Side-chain requirements of a minibinder against ant three-prime repair exonuclease 1

The binder covers a broad surface of its target, three-prime repair exonuclease 1 isoform X1 from Formicidae, whose sequence here may represent a single domain. This surface takes in largely hydrophobic strands, a cluster of acidic residues, and the neighbouring loops and helices. The 71-residue binder meets it with three helices, connecting loops and a strand that pairs with one of the target's own.

Target sequence: MEIKTFIFFDLETTGLIKEKIMPRITEIALVAVSRESIFNCNKNSIPRLLSKLVLPVNPQTMIPPIVEDMTKLYNDDMQLVQPFEIEVYELIISFLQRFSPPICFVAHNGNKFDYPIFLAELACINKDQKYRTC

Starting binder: LMAEFSQEEKDRLFEIYRRFYEEELGRDEERLEYKERSEDIDFEDSERFAGVLEILPELGIYFVSVGRPPQ

Predicted complex (target, then binder):
């Protein structure tokens, strides 16, 4: 299978996963890059990106002060944006639809951190029947 | 679905990830390392994946997890 578009994926959160308790997302970053840019770029250059989406998200819970200082995402600011519900999801889907499939997400430590946290938020949307996308 | 890449390809993707992390997102190595402290979790929950896949079947979505090479 030849991937056409890579999405470099990073989440900022209220903390780490502990005792199977998921933190909440405070910011979602997606950086889209074509396969060609990655493989046609010499090793010392940064590939030219296609587009970038950086989406702050209301976590609907307190961000601990240590995390606020680390991420520079502050409780007062996060109350001004939408939580992770259907509207945030739709923005992400619309973003991905701009690029050539197949699409591959790339995340550092993604299997242990970013991907489970993202799936937990998606599962919360699906529990509300009016937001199910099946 | 998890995409299959050689270790060389994964190392290249991680290097690019680090560059974008710093240059496009303005995030430093300390924040990258912080996430490595997260507790292990089983990412193989296929029901949760099915929710994502239903949303994205036309896009042919794959996932890869990258990190510092062991050697």
């Amino acid at each position: 299978m030849e991937i056409k578009t890579f999405i470099f994926f990073d989440l900022e959160t209220t903390g780490l996963i502990k005792e199977k308790i998921m933190p909440r997302i405070t910011e979602i970053a997606l950086v889209a890059v074509s396969r060609e840019s990655i493989f046609n770029c010499n090793k010392n250059s940064i590939p030219r990106l296609l587009s970038k989406l950086v989406l702050p998200v209301n976590p609907q819970t307190m961000i601990p002060p240590i995390v606020e200082d680390m991420t520079k995402l502050y409780n007062d600011d996060m109350q001004l944006v939408q939580p992770f519900e259907i509207e945030v999801y739709e923005l992400i889907i619309s973003f991905l639809q701009r690029f050539s499939p197949p699409i591959c997400f790339v995340a550092h430590n993604g299997n242990k951190f970013d991907y489970p946290i993202f799936l937990a938020e998606l599962a919360c949307i699906n529990k509300d029947q009016k937001y199910r996308t099946c | 679905l998890m995409a299959e890449f050689s270790q060389e390809e994964k190392d290249r993707l991680f290097e690019i990830y680090r560059r974008f992390y710093e240059e496009e997102l303005g995030r430093d190595e300390e924040r990258l390392e912080y996430k490595e402290r997260s507790e292990d979790i089983d990412f193989e929950d296929s029901e949760r994946f099915a929710g994502v896949l239903e949303i994205l079947p036309e896009l042919g979505i794959y996932f890869v997890s990258v990190g510092r090479p062991p050697q």

All structures and changes in binding described here are computed, and none has been measured. Each variant carries mutations in the binder and is built from, and compared with, the best design so far.

1. Modeling suggests that the binder retains its affinity upon R12K. Arg12, in the first helix, hydrogen-bonds to the backbone of target Ile38, whereas lysine rests against target Ile38 and Phe39. The new packing may offset the lost bond. The starting design stays in place.

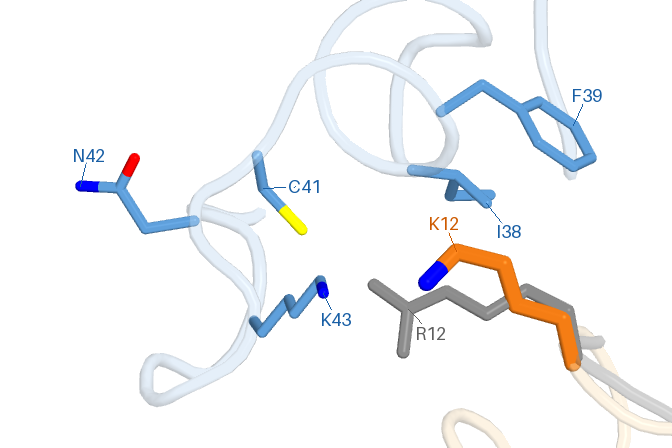
R12K near target Ile38, Phe39 and Cys41, with the old side chain in gray, the new one in orange and target residues in blue. Only one of the repeated predictions is pictured each time, with dashes for its possible hydrogen bonds; the description keeps to bonds found in a majority of the models.

2. The I16L mutant should bind about as well as the starting design. Either isomer reaches from the first helix to target Phe8, Ile38 and Pro47, suggesting that this hydrophobic patch tolerates a shift in branching. Binder Arg12 loses its hydrogen bond, and the mutation is not kept.

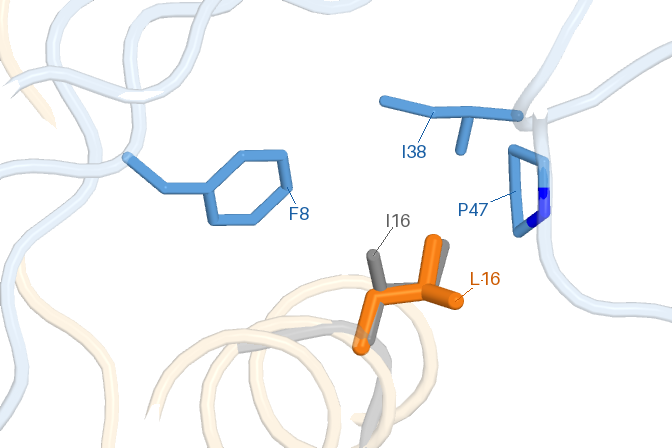
I16L with target Phe8, Ile38 and Pro47.

3. The predicted affinity of I61Y+Y62I comes out about even with the starting design. On the binder's strand, Tyr61 adds target Leu96 and Ile103 to an existing contact with Phe105. Ile62 loses target Pro102 but preserves the backbone hydrogen bonds to Ile103 and Phe105, while binder Gly60 loses its own. Gains and losses may cancel, and neither mutation is retained.

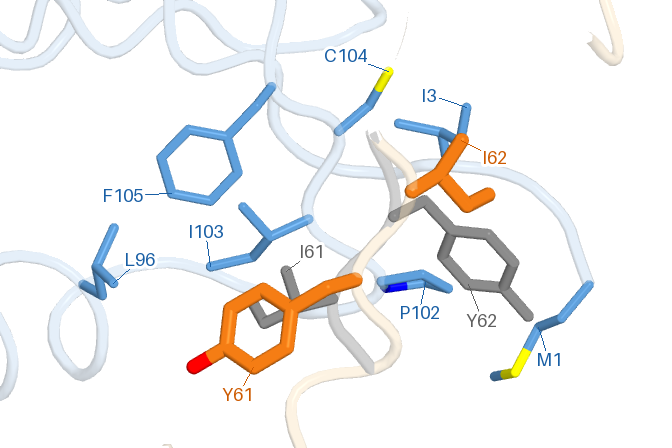
I61Y+Y62I with target Ile3, Leu96 and Pro102 through Phe105.

4. Upon F20Q, modeling suggests that the binder loses affinity. Phe20, in the first helix, lies among target Phe8, Val31, Val33, Ile46 and Pro47. Glutamine keeps only the packing against Phe8 and adds a hydrogen bond to the Pro47 backbone, probably a poor exchange in such nonpolar surroundings. Phenylalanine stays.

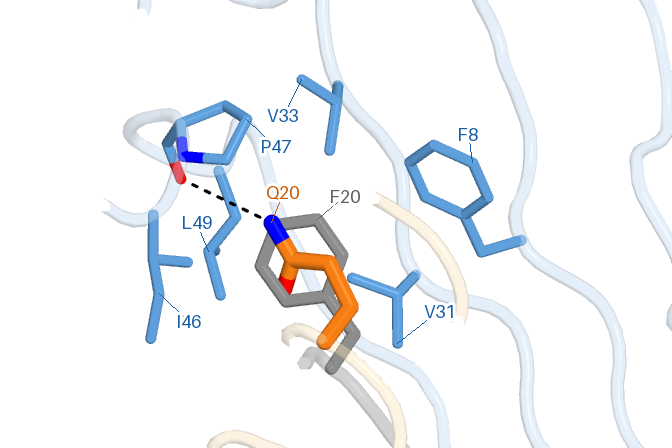
F20Q among target Phe8, Val31, Val33, Ile46 and Pro47.

5. The R19A+E39P mutant is expected to bind much as the starting design does. In the first helix, Ala19 touches target Ile46 as arginine did. The loop residue Glu39 hydrogen-bonds to the backbone of target Ile17 and Glu19 and lies against Lys18, whereas proline simply packs against Ile17. Its rigidity may compensate, although neither mutation is tested alone. The pair is set aside.

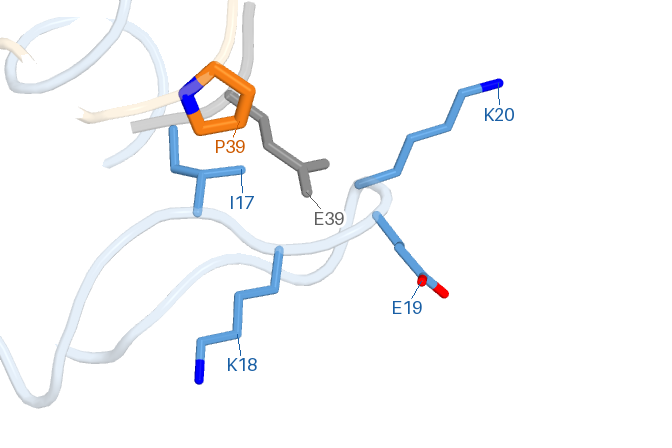
E39P beside target Ile17, Lys18, Glu19 and Lys20.

6. The computed affinity of E24V comes out ahead of the starting design. Glu24, late in the first helix, touches target Leu49 and forms a salt bridge and a backbone hydrogen bond with Lys52. Valine only packs against Lys52, while binder Ala3 and Phe5 gain contact with target Ile3. The contacts do not clearly explain the gain, though valine may be cheaper to remove from water than glutamate. E24V is carried forward.

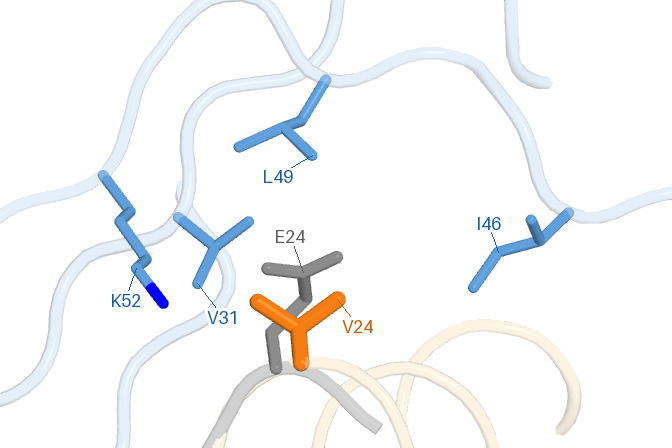
E24V with target Val31, Ile46, Leu49 and Lys52.

7. Modeling suggests that, upon F20V+F43L, the binder gains affinity over the E24V design. Val20 keeps target Phe8 and Val31 but gives up Val33, Ile46 and Pro47. The loop residue Leu43 keeps target Tyr115 and Pro116 and trades Leu119 for Asn111. Smaller hydrophobic side chains apparently suffice, but neither mutation can be credited alone. Both join E24V in the best design so far.

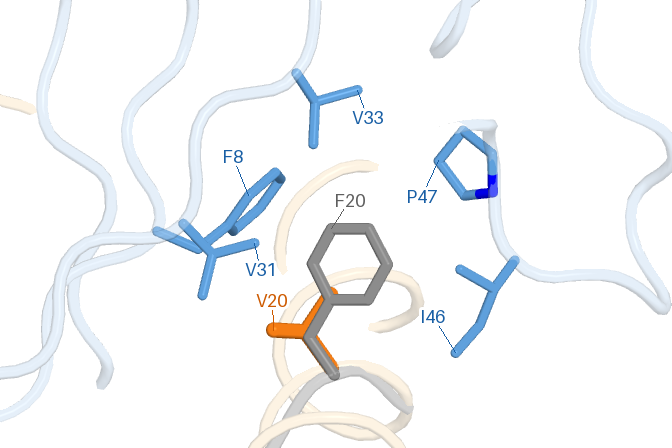
F20V among target Phe8, Val31, Val33, Ile46 and Pro47.

8. The E39K mutant is predicted to bind less avidly than the best design so far. Lysine abandons the contacts with target Ile17, Lys18 and Glu19 and only grazes Lys112. Because the earlier proline variant is tolerated, negative charge seems dispensable. The likelier cost is leaving the target loop, perhaps through repulsion by nearby lysines. Glu39 is retained.

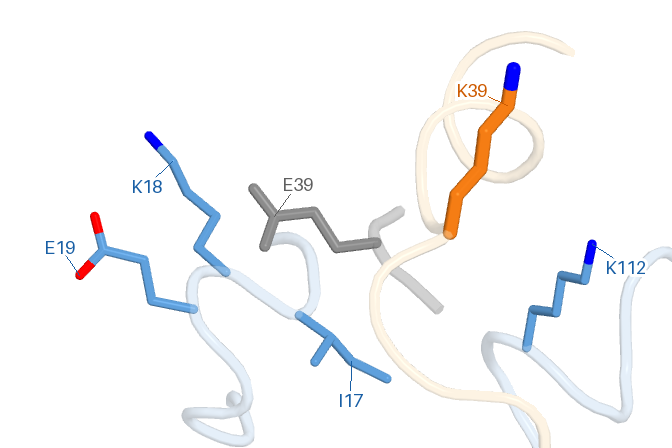
E39K with target Ile17, Lys18, Glu19 and Lys112.

9. The predicted affinity of I61R falls far behind that of the best design so far. Ile61, on the strand, lies against target Leu96 and Phe105, and arginine touches both as well as Ile103. Tyrosine reaches the same residues in the tolerated I61Y+Y62I variant, so the penalty probably comes from placing a charge among hydrophobic side chains. The mutation is discarded.

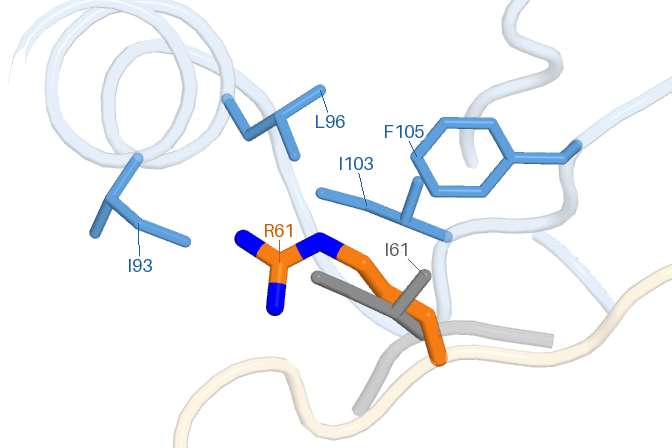
I61R with target Ile93, Leu96, Ile103 and Phe105.

10. With S38W, modeling points to a loss of affinity. Ser38, in the loop after the second helix, touches target Leu16 and Phe113 and hydrogen-bonds to the Ile17 backbone. Tryptophan packs against all three but loses that bond, and binder Glu39 also loses its backbone pairing with Ile17. The bulky ring plausibly disturbs the fit between the two loops, and serine stays.

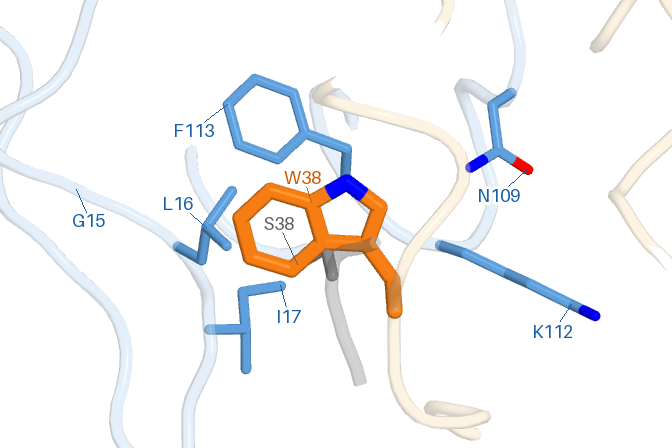
S38W beside target Leu16, Ile17 and Phe113.

11. The L53I mutant is expected to bind about as well as the best design so far. In the third helix, both leucine and isoleucine make only glancing contact with target Leu119, so there is probably little to gain or lose. The mutation is not adopted.

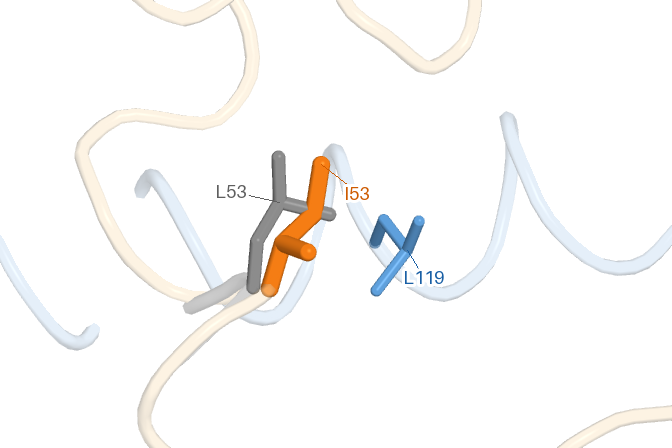
L53I near target Leu119.

12. The computed affinity of K35Q comes out far behind the best design so far. From the second helix, Lys35 forms salt bridges with target Asp10 and Asp114, hydrogen-bonds with Leu11 and Asn109, and lies against Phe113. The variant cannot be placed reliably on the target, so its contacts are unknown. Neutral glutamine cannot form salt bridges, however, which suggests that the charge is an important anchor. Lys35 is kept.

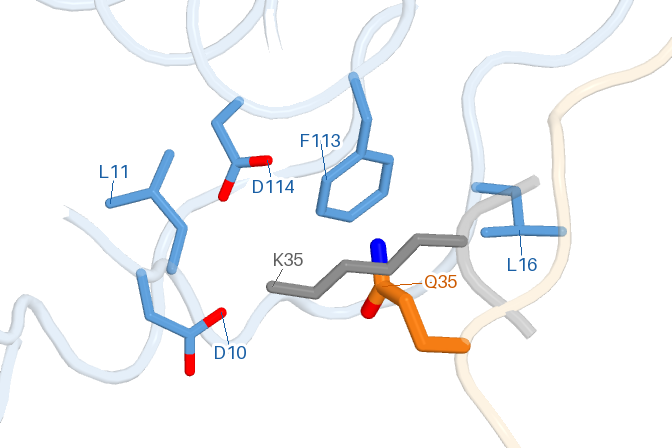
K35Q, overlaid on the earlier design's pose, with target Asp10, Leu11, Phe113 and Asp114.

13. Modeling suggests that L53F leaves affinity about unchanged. The larger ring, like leucine and isoleucine, merely brushes target Leu119, supporting the view that this position is peripheral. Leucine remains.

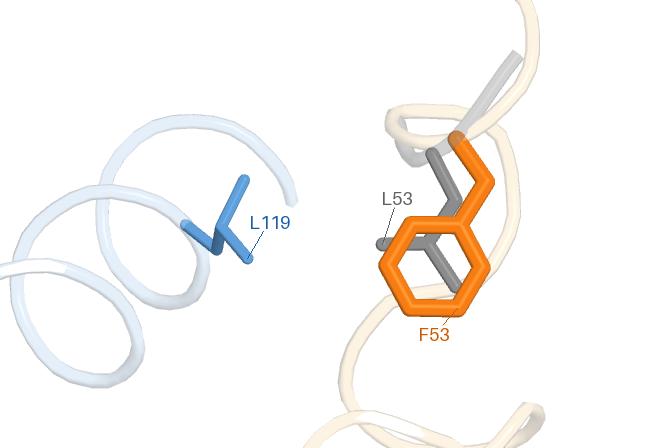
L53F near target Leu119.

14. The F63Y mutant is predicted to bind less avidly than the best design so far. Phe63 extends from the strand to target Phe105, Tyr115 and Leu119, of which tyrosine keeps only Tyr115. The added hydroxyl may fit poorly in this largely nonpolar site and displace the ring. The mutation is dropped.

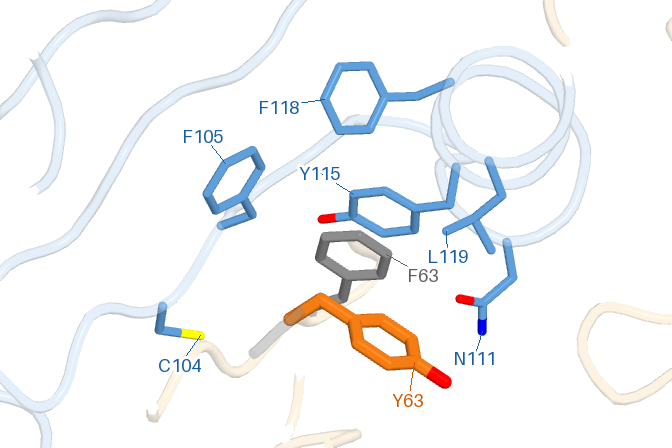
F63Y among target Phe105, Tyr115, Phe118 and Leu119.

15. The modeled affinity of L59E trails that of the best design so far. In that design Leu59, at the end of the third helix, lightly touches target Tyr89 and Ile93, whereas glutamate skims Pro101 and Pro102. Such faint contacts explain little, although a charge may be unwelcome beside this hydrophobic surface. Leu59 is retained.

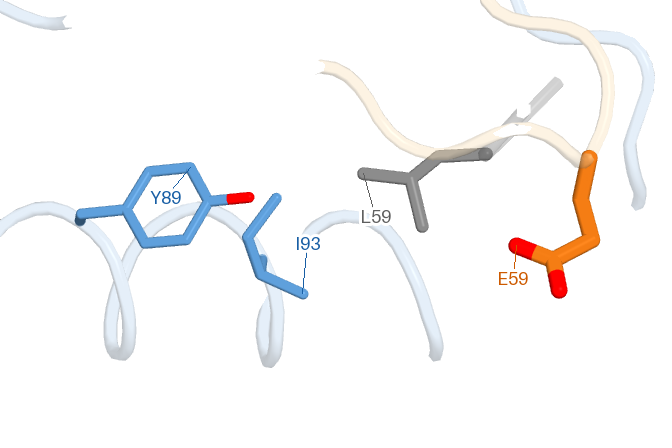
L59E near target Tyr89 and Ile93.

16. Upon V20A+E39T, modeling indicates that the binder loses affinity. Ala20 keeps target Phe8 but no longer reaches Val31. Thr39, like lysine before it, leaves target Ile17, Lys18 and Glu19 for a marginal contact with Lys112. Either loss could be responsible, and neither mutation is kept.

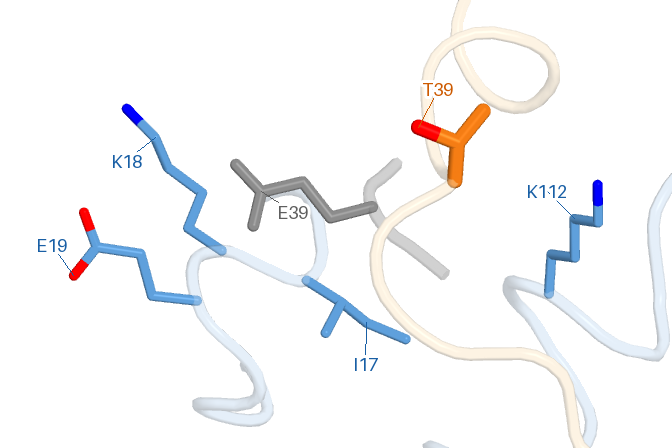
E39T with target Ile17, Lys18, Glu19 and Lys112.

17. The Y34R+D40E mutant is expected to bind much as the best design so far does. In the second helix, Arg34 preserves tyrosine's contacts with target Leu16 and Met70, presumably through its aliphatic stem. In the following loop, Glu40 still touches target Lys112 but lacks aspartate's salt bridge, which may therefore contribute little. The pair is not carried forward.

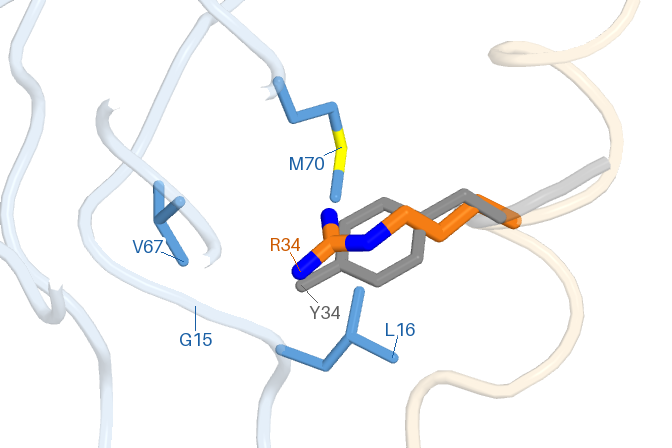
Y34R with target Gly15, Leu16, Val67 and Met70.

The best design overall is F20V+E24V+F43L, which has a confidently modeled interface and is predicted to bind better than the starting design.

Final binder: LMAEFSQEEKDRLFEIYRRVYEEVLGRDEERLEYKERSEDIDLEDSERFAGVLEILPELGIYFVSVGRPPQ

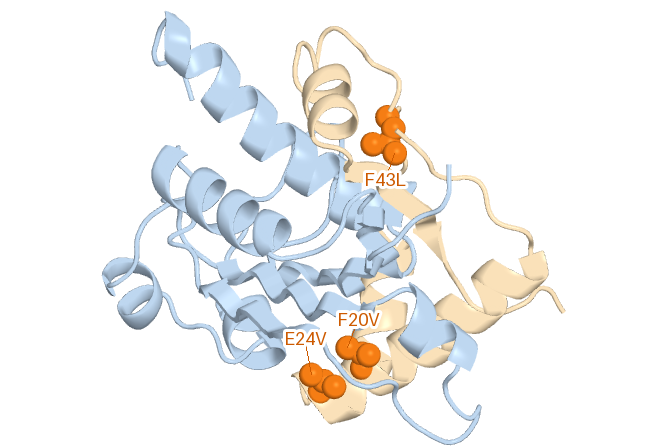
The final complex, with the target in pale blue, the binder in pale orange and the side chains changed by F20V+E24V+F43L as orange spheres.

The predictions favor a binder that combines a charged anchor with hydrophobic packing. The clearest preferences are for lysine at binder position 35, facing target Asp10 and Asp114, and an uncharged, hydrophobic side chain at 61, facing target Leu96 and Phe105. Phenylalanine is preferred to tyrosine at 63. Valine is favored at 24, as is the combination of valine at 20 and leucine at 43. Beside target Ile17, the models favor a small hydrogen-bonding residue at binder position 38 and one at 39 that stays against the target loop.

Binder positions 12, 16 and 53 accept the similar side chains tried without predicted benefit. The changes to avoid, on these predictions, are removing the charge at 35, introducing charge at 59 or 61, adding polarity at 20 or 63, and placing a bulky ring at 38 or lysine at 39.